# Mutations of a minibinder against a Nitrospira VapC toxin

The target is a VapC family toxin from a type II toxin-antitoxin system of Nitrospira. The site is largely helical, mixing hydrophobic and charged side chains, and takes in several loop residues.

Target sequence: MTGLDTKVLVRYLVQDAPAKSKAATQLIEKQCSQENPGFLNHLVLCETLWILEGCYRQTKETLVKTIEHVLRVAQLRVEDPQLVWQALDDYRKSRADFADHLLSRMNGGHDCTTTVTFDRDAGKSPGFSLLQ

Starting binder, an 85-residue miniprotein: MEEIMRKLEETVRRLKEAAERGVRLVPYDAYEEFMDVLSPEERREFRRMLGDKEAKREIYRVFREYPEFLESKGLFNLAAAFANQ

A model of the two together, with the target as the first chain:
Amino acid sequence: MTGLDTKVLVRYLVQDAPAKSKAATQLIEKQCSQENPGFLNHLVLCETLWILEGCYRQTKETLVKTIEHVLRVAQLRVEDPQLVWQALDDYRKSRADFADHLLSRMNGGHDCTTTVTFDRDAGKSPGFSLLQ
Amino acid sequence: MEEIMRKLEETVRRLKEAAERGVRLVPYDAYEEFMDVLSPEERREFRRMLGDKEAKREIYRVFREYPEFLESKGLFNLAAAFANQ
């Protein structure tokens, strides 16, 4: 199993740097497999989203579709994909960032009954408690 | 924060000038140019700033001037950048 960093994933998704994007696609689609997948941890997912949002001006709708796509690629394995699907559903219903919802779901997996936050958007979602 | 934002603004200005001379970067490579001018301590502060909604909004606003500049000159098309579908 091969860990993939953010740059490899971004080259694969965006395809704007022909040689590097071709190399990333060859790695993922021809060298990775369901039996020997490319591994994506939560840090890489979150970093990828802020690059797509900040550098490439992608909308929330596109960010959601991107995570869904990554979760469905047979050659890729995402760290704890159930948490990622849950955070994605939370993200659709909220003005808070995807990373906030992933944080809350990860804390719930460690028997936290709530996650305390100063962020008013996150504090409106189940799983958070606002600290004022 | 002021020093990191100053370095971001300077990097964006430098990249726009280079693009006028025909030396342009795709947005992720431009972001890496910015990261390269930060010390290890400044990189840690920058990552903390990305966790603060207001600071992140300012970072995005300033950095996006570069891809927007490229688009205004016909040098980059954000809508055409996604092809892995």

All structures and effects on binding described here are computed, not measured. Each mutant is made from and compared with the template, the best design up to that point, which is initially the starting binder. Mutated positions always belong to the binder.

## Leu50Phe/Glu71Leu

Once Leu50Phe/Glu71Leu is introduced, the design is predicted to bind far more weakly. In the template, Leu50 rests against target Trp50 and Glu71 forms a salt bridge with target Arg57. The mutant cannot be placed reliably, and either the added bulk or the lost charge could be responsible.

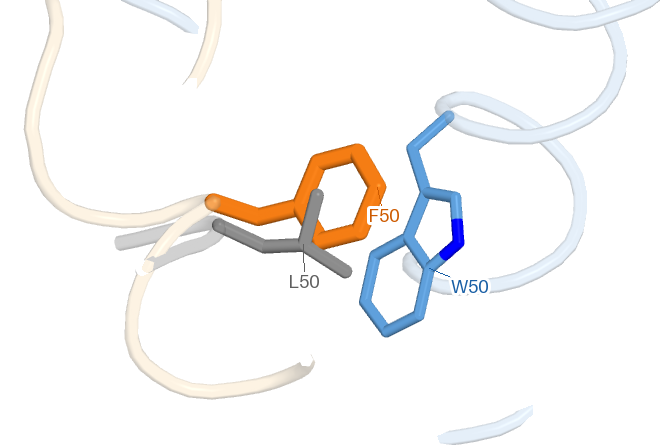
Leu50Phe overlaid on the template pose near Trp50, with the old side chain gray, the new one orange and target residues blue. These views use one predicted model apiece and draw its polar contacts as dashes; some don't hold up in repeat predictions, and the text doesn't count them.

## Phe63His/Gln85Glu

For Phe63His/Gln85Glu, the modelled interface binds much worse. Phe63 covers target Cys55, whereas Gln85 has no stable partner. A polar histidine may suit that surface poorly, but the mutant's position is uncertain and the new charge could also matter.

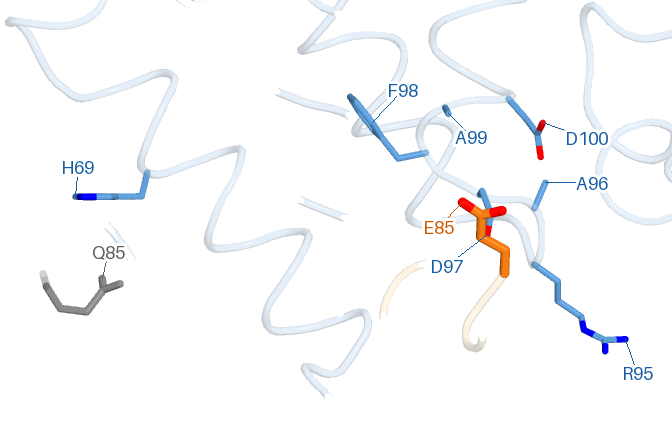
Gln85Glu overlaid on the template pose, with target residues including Arg95, Asp97 and Asp100.

## Ala81Asp

The predicted affinity of Ala81Asp falls behind the template's. Ala81, in helix 5, only grazes target Val14, Gln15 and Asp16. No dependable pose emerges, perhaps because a larger side chain, here also charged, is hard to accommodate.

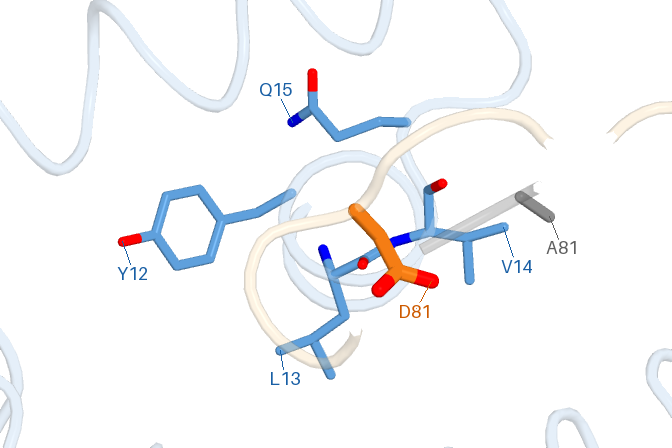
Ala81Asp overlaid on the template pose beside target Leu13, Val14 and Gln15.

## Tyr28Asn/Phe63Tyr

Tyr28Asn/Phe63Tyr is expected to reduce binding sharply. Tyr28, in helix 2, lies against target Thr6, Lys7, Val10, Ile51 and Tyr56, with a backbone hydrogen bond to the last. Asparagine could hardly fill that space, although the hydroxyl added at position 63 may share the blame. The binding mode is unresolved.

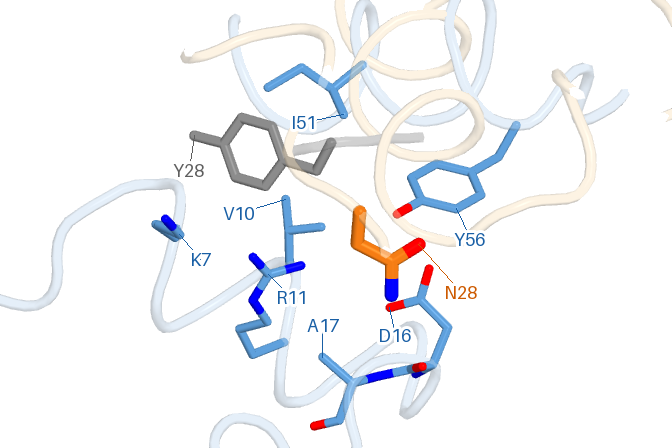
Tyr28Asn overlaid on the template pose among target Lys7, Val10, Ile51 and Tyr56.

## Glu32Phe

Glu32Phe hurts predicted binding severely. Glu32 both leans on target Lys7 and pairs with its charge. Phenylalanine cannot make that salt bridge, a plausible reason why the mutant finds no convincing placement.

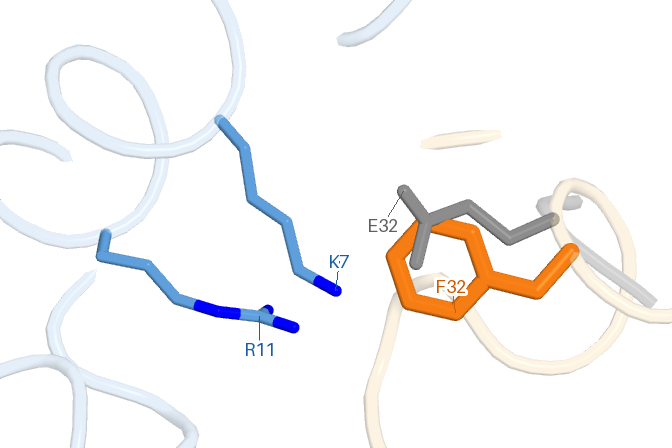
Glu32Phe overlaid on the template pose near target Lys7 and Arg11.

## Tyr28Trp

With Tyr28Trp in place, the design becomes a much weaker binder in the prediction, and its pose is indeterminate. Tryptophan is aromatic too, so the space between target Lys7, Val10, Ile51 and Tyr56 seems to require something close to tyrosine's size and shape.

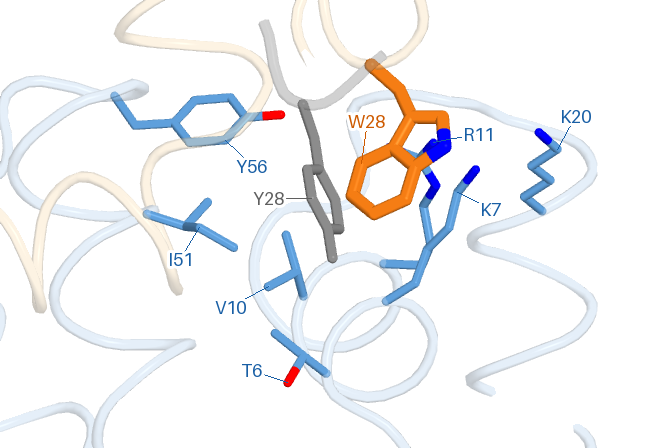
Tyr28Trp overlaid on the template pose among target Thr6, Lys7, Val10, Ile51 and Tyr56.

## Ala81Tyr

The Ala81Tyr interface is computed to bind worse. Alanine's light touch on target Val14 to Asp16 gives way to no trustworthy arrangement. Since a neutral ring fares like aspartate, size is a likelier common cause than charge.

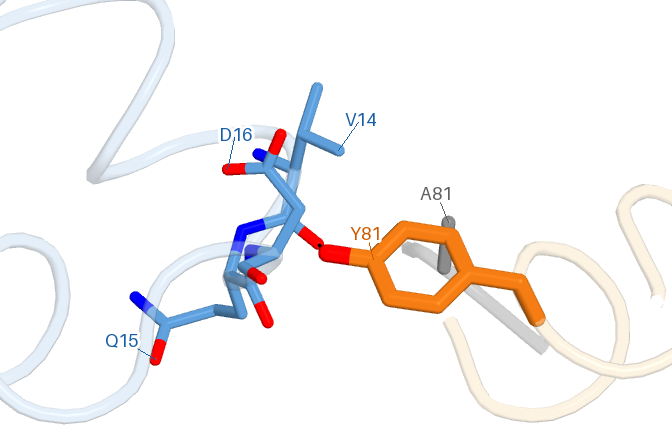
Ala81Tyr beside target Val14, Gln15 and Asp16.

## Phe82Leu

In predicted affinity, Phe82Leu comes out about even with the template and is not retained. Phe82 meets target Val14, Leu52, Tyr56 and Gln58, while leucine keeps no persistent contact. The ring apparently contributes less than its many neighbours suggest.

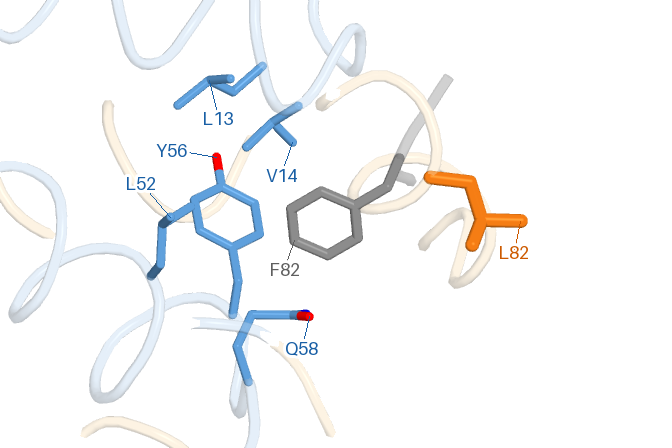
Phe82Leu with target Val14, Leu52, Tyr56 and Gln58.

## Ala81Trp

The computed effect of Ala81Trp is a large loss of binding, with no well-defined pose. The bulkiest replacement for alanine is the most damaging of the three, consistent with limited room near target Val14 and Gln15.

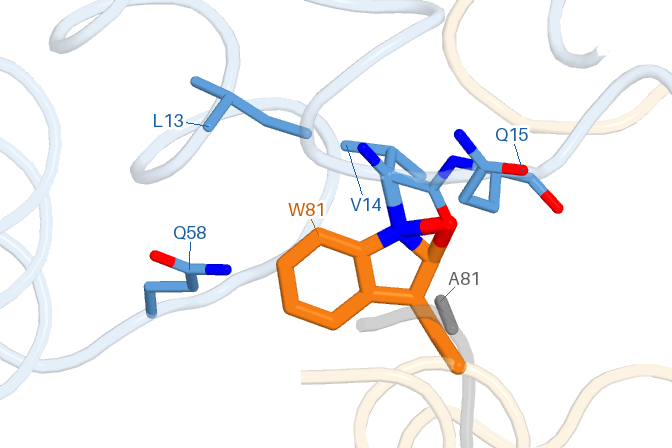
Ala81Trp with target Leu13, Val14, Gln15 and Gln58.

## Pro27Ile

Pro27Ile greatly impairs modelled binding. Pro27 sits at the start of helix 2, against target Cys55 and Tyr56. Isoleucine is also hydrophobic, yet the mutant cannot be positioned with confidence, suggesting that proline's compact shape or backbone constraint matters.

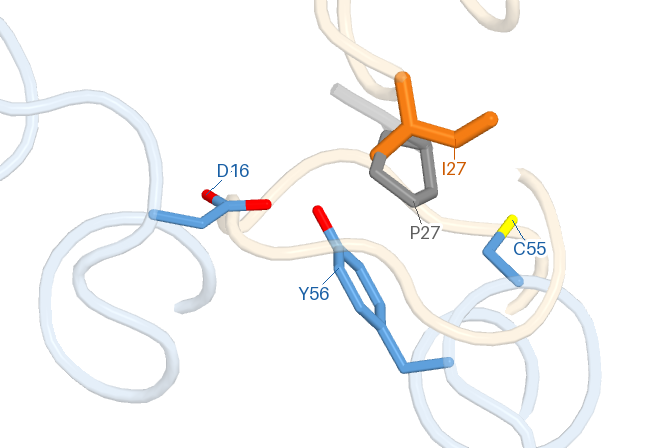
Pro27Ile overlaid on the template pose near target Cys55 and Tyr56.

## Lys53Ile/Lys56Asn

After Lys53Ile/Lys56Asn, binding is predicted to be far weaker. In helix 4, Lys53 pairs with target Asp119 and Asp121, and Lys56 with target Asp97. Removing both charges probably leaves this acidic patch unmatched, though the pose is unclear and the two effects cannot be separated.

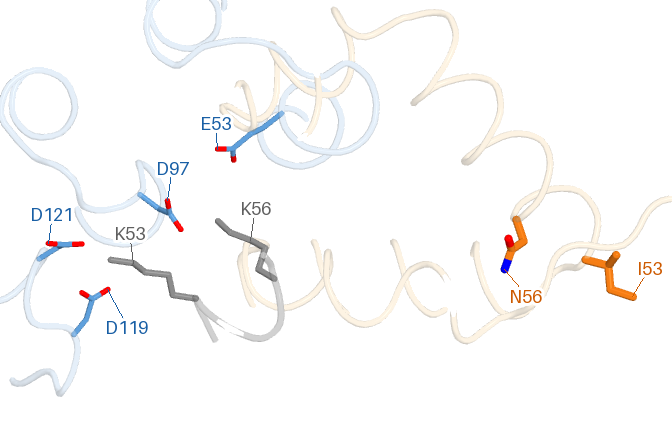
Lys53Ile/Lys56Asn overlaid on the template pose with target Glu53, Asp97, Asp119 and Asp121.

## Glu71Asp

For Glu71Asp, the interface is expected to bind much worse, and no credible complex results. Aspartate keeps the charge that Glu71 offers target Arg57, but it is shorter and less favourable in a helix. Either property might explain the loss.

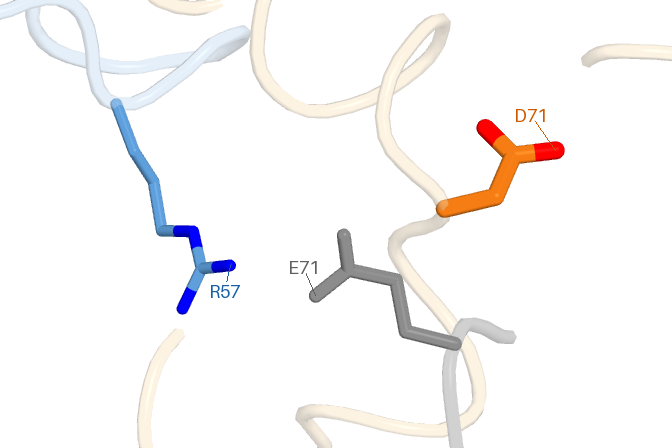
Glu71Asp overlaid on the template pose opposite target Arg57.

## Lys53Met/Phe63Tyr

The computed affinity of Lys53Met/Phe63Tyr trails the template's by a wide margin. Methionine cannot reproduce the salt bridges to target Asp119 and Asp121, and tyrosine adds a polar group to the ring covering target Cys55. The placement is unreliable, and neither mutation is tested alone.

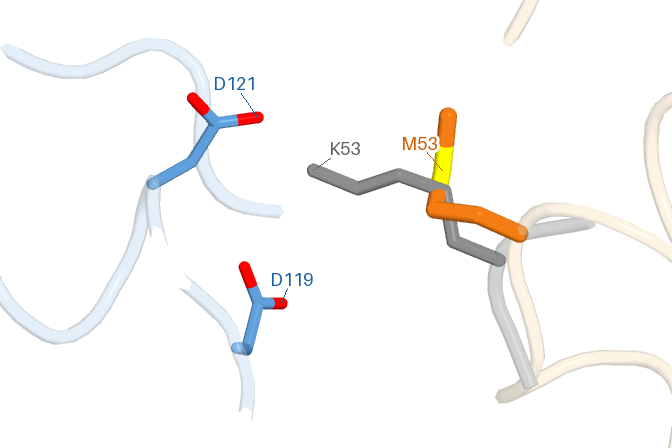
Lys53Met overlaid on the template pose near target Asp119 and Asp121.

## Ala83Ser

Ala83Ser does essentially nothing to predicted binding and is not kept. Neither side chain at this helix 5 position consistently reaches the target, which fits the indifference to an added hydroxyl.

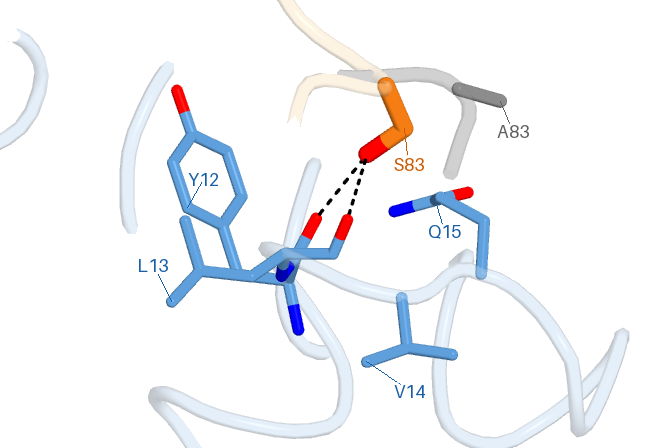
Ala83Ser with target residues Tyr12 to Gln15.

## Tyr31Trp/Tyr60Phe

Tyr31Trp/Tyr60Phe helps modelled binding, and this mutant becomes the template. Tyr31 touches only target Cys55, whereas Trp31 spreads across target Glu47, Trp50, Ile51 and Cys55 and hydrogen-bonds to Glu47. Phe60 gives up tyrosine's hydrogen bonds to target Glu53 and the Trp50 backbone, but still lies on Glu53 and Gly54 and now packs against Trp50.

Elsewhere, binder Arg64 loses its hydrogen bond to the target Gly54 backbone, and binder Leu78 leaves target Arg57. Broader aromatic packing plausibly outweighs these losses, although neither mutation can be credited individually.

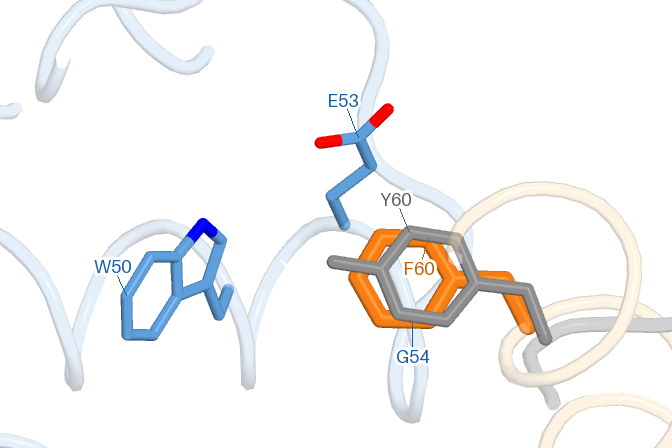
Tyr60Phe against target Trp50, Glu53 and Gly54.

## Val26Thr

Once Val26Thr is added, the design is predicted to be a far weaker binder. Threonine keeps this loop position's contact with target Asp16 and adds a hydrogen bond to target Arg11, but the pose shifts. Binder Trp31 and Phe60 both lose target Trp50, Phe60 also leaves target Glu53, and binder Arg64 approaches the like-charged target Arg57. These disturbances probably cost more than the new bond provides.

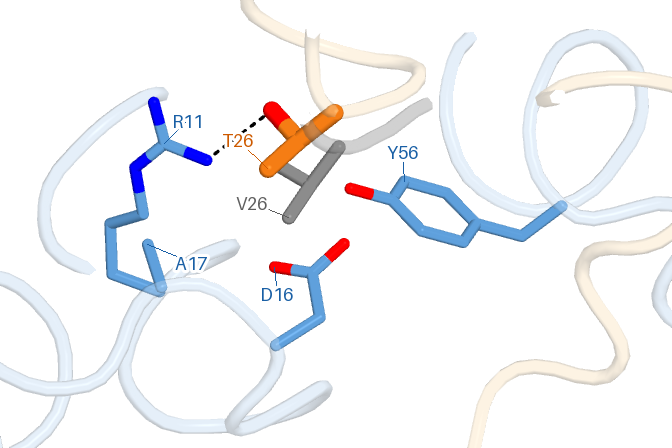
Val26Thr with target Arg11, Asp16, Ala17 and Tyr56.

## Pro67Leu

For Pro67Leu, the modelled interface binds far better, and the mutation joins the template. Pro67 merely brushes target Cys55, while leucine reaches target Tyr56 and Arg57. It likely buries more nonpolar surface and may also regularize helix 4, since proline lacks a backbone hydrogen-bond donor. Binder Glu32 gains a salt bridge with target Arg11, and binder Arg64 loses its hydrogen bond to the target Glu53 backbone.

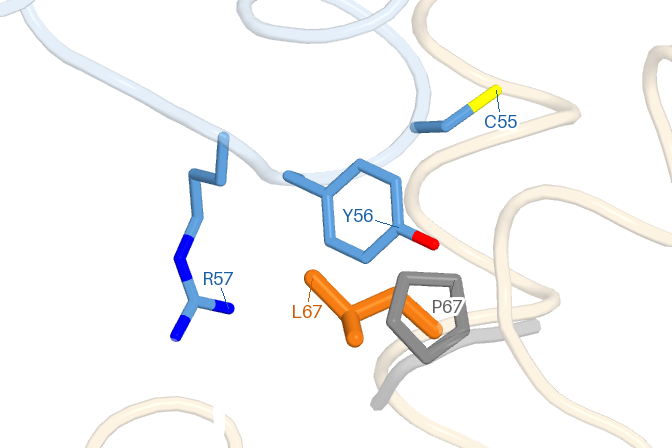
Pro67Leu with target Cys55, Tyr56 and Arg57.

## Val26Thr with Leu67 present

On this template, the expected affinity of Val26Thr comes out roughly level, and valine stays. Threonine again hydrogen-bonds to target Arg11, and touches target Ala17 as well as Asp16. The only loss is the packing of binder Trp31 on target Glu47. Leu67 may steady the pose against a mutation that previously displaced it.

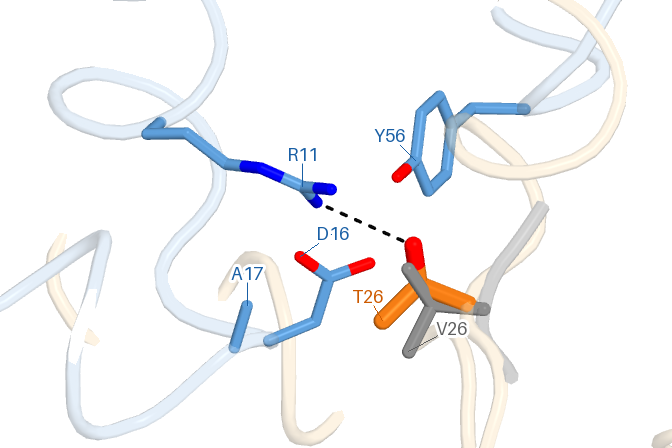
Val26Thr in the Leu67 template, with target Arg11, Asp16, Ala17 and Tyr56.

## Arg64Gly

Arg64Gly leaves computed binding about where it was and is not carried forward. Arg64 lies along target Arg57, whereas glycine scarcely meets Arg57 or Gly54. Binder Glu68 gains packing on Arg57, perhaps in compensation. Binder Glu71 loses its salt bridge to Arg57, so that bridge appears dispensable in this setting.

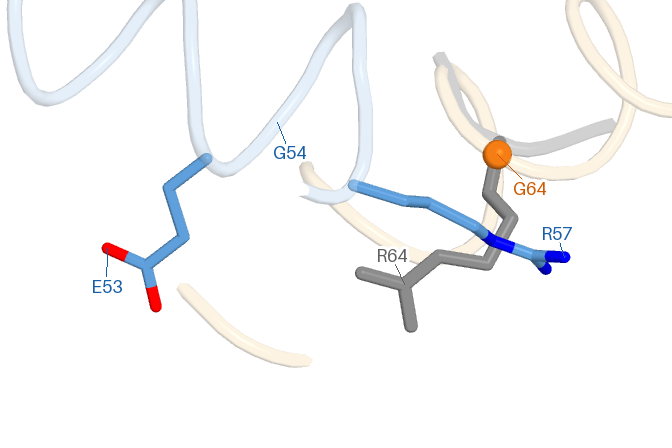
Arg64Gly with target Glu53, Gly54 and Arg57.

## The resulting design

The best design carries Tyr31Trp/Tyr60Phe/Pro67Leu. It is predicted to bind far better than the starting binder, with a confidently modelled interface.

Final sequence: MEEIMRKLEETVRRLKEAAERGVRLVPYDAWEEFMDVLSPEERREFRRMLGDKEAKREIFRVFREYLEFLESKGLFNLAAAFANQ

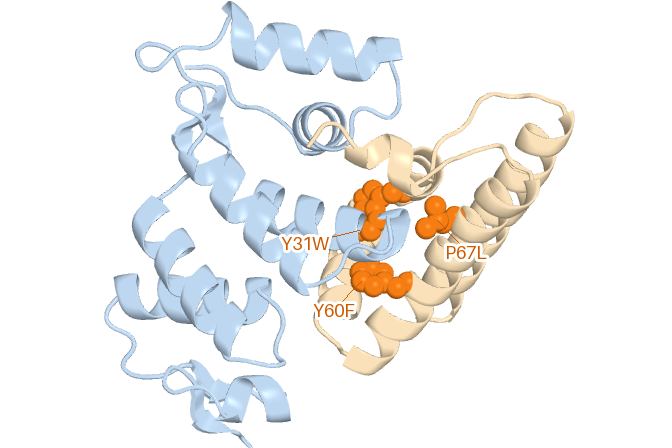
The final complex, with the target pale blue, the binder pale orange and the mutated side chains as orange spheres.

## What the target asks of a binder

The predictions favor close hydrophobic coverage of the target surface from Trp50 to Arg57. Leucine at binder position 67, against target Tyr56 and Arg57, gives the clearest gain, and Trp31 and Phe60 are favored as a pair around target Trp50. Binder Pro27 and Tyr28 appear to need their particular shapes. Phe63 is best left covering target Cys55, though it is only ever changed alongside another residue.

Around this core, the predictions favor complementary charges: glutamate at binder position 32 facing target Lys7 and Arg11, glutamate rather than aspartate at 71 near target Arg57 and, on evidence from double mutants alone, lysines at 53 and 56 facing target Asp121 and Asp97.

They disfavor enlarging binder Ala81 and give no reward for threonine's extra hydrogen bond at position 26. Binder positions 64, 82 and 83 tolerate the substitutions tried, so even a residue that touches the target may add little to predicted affinity.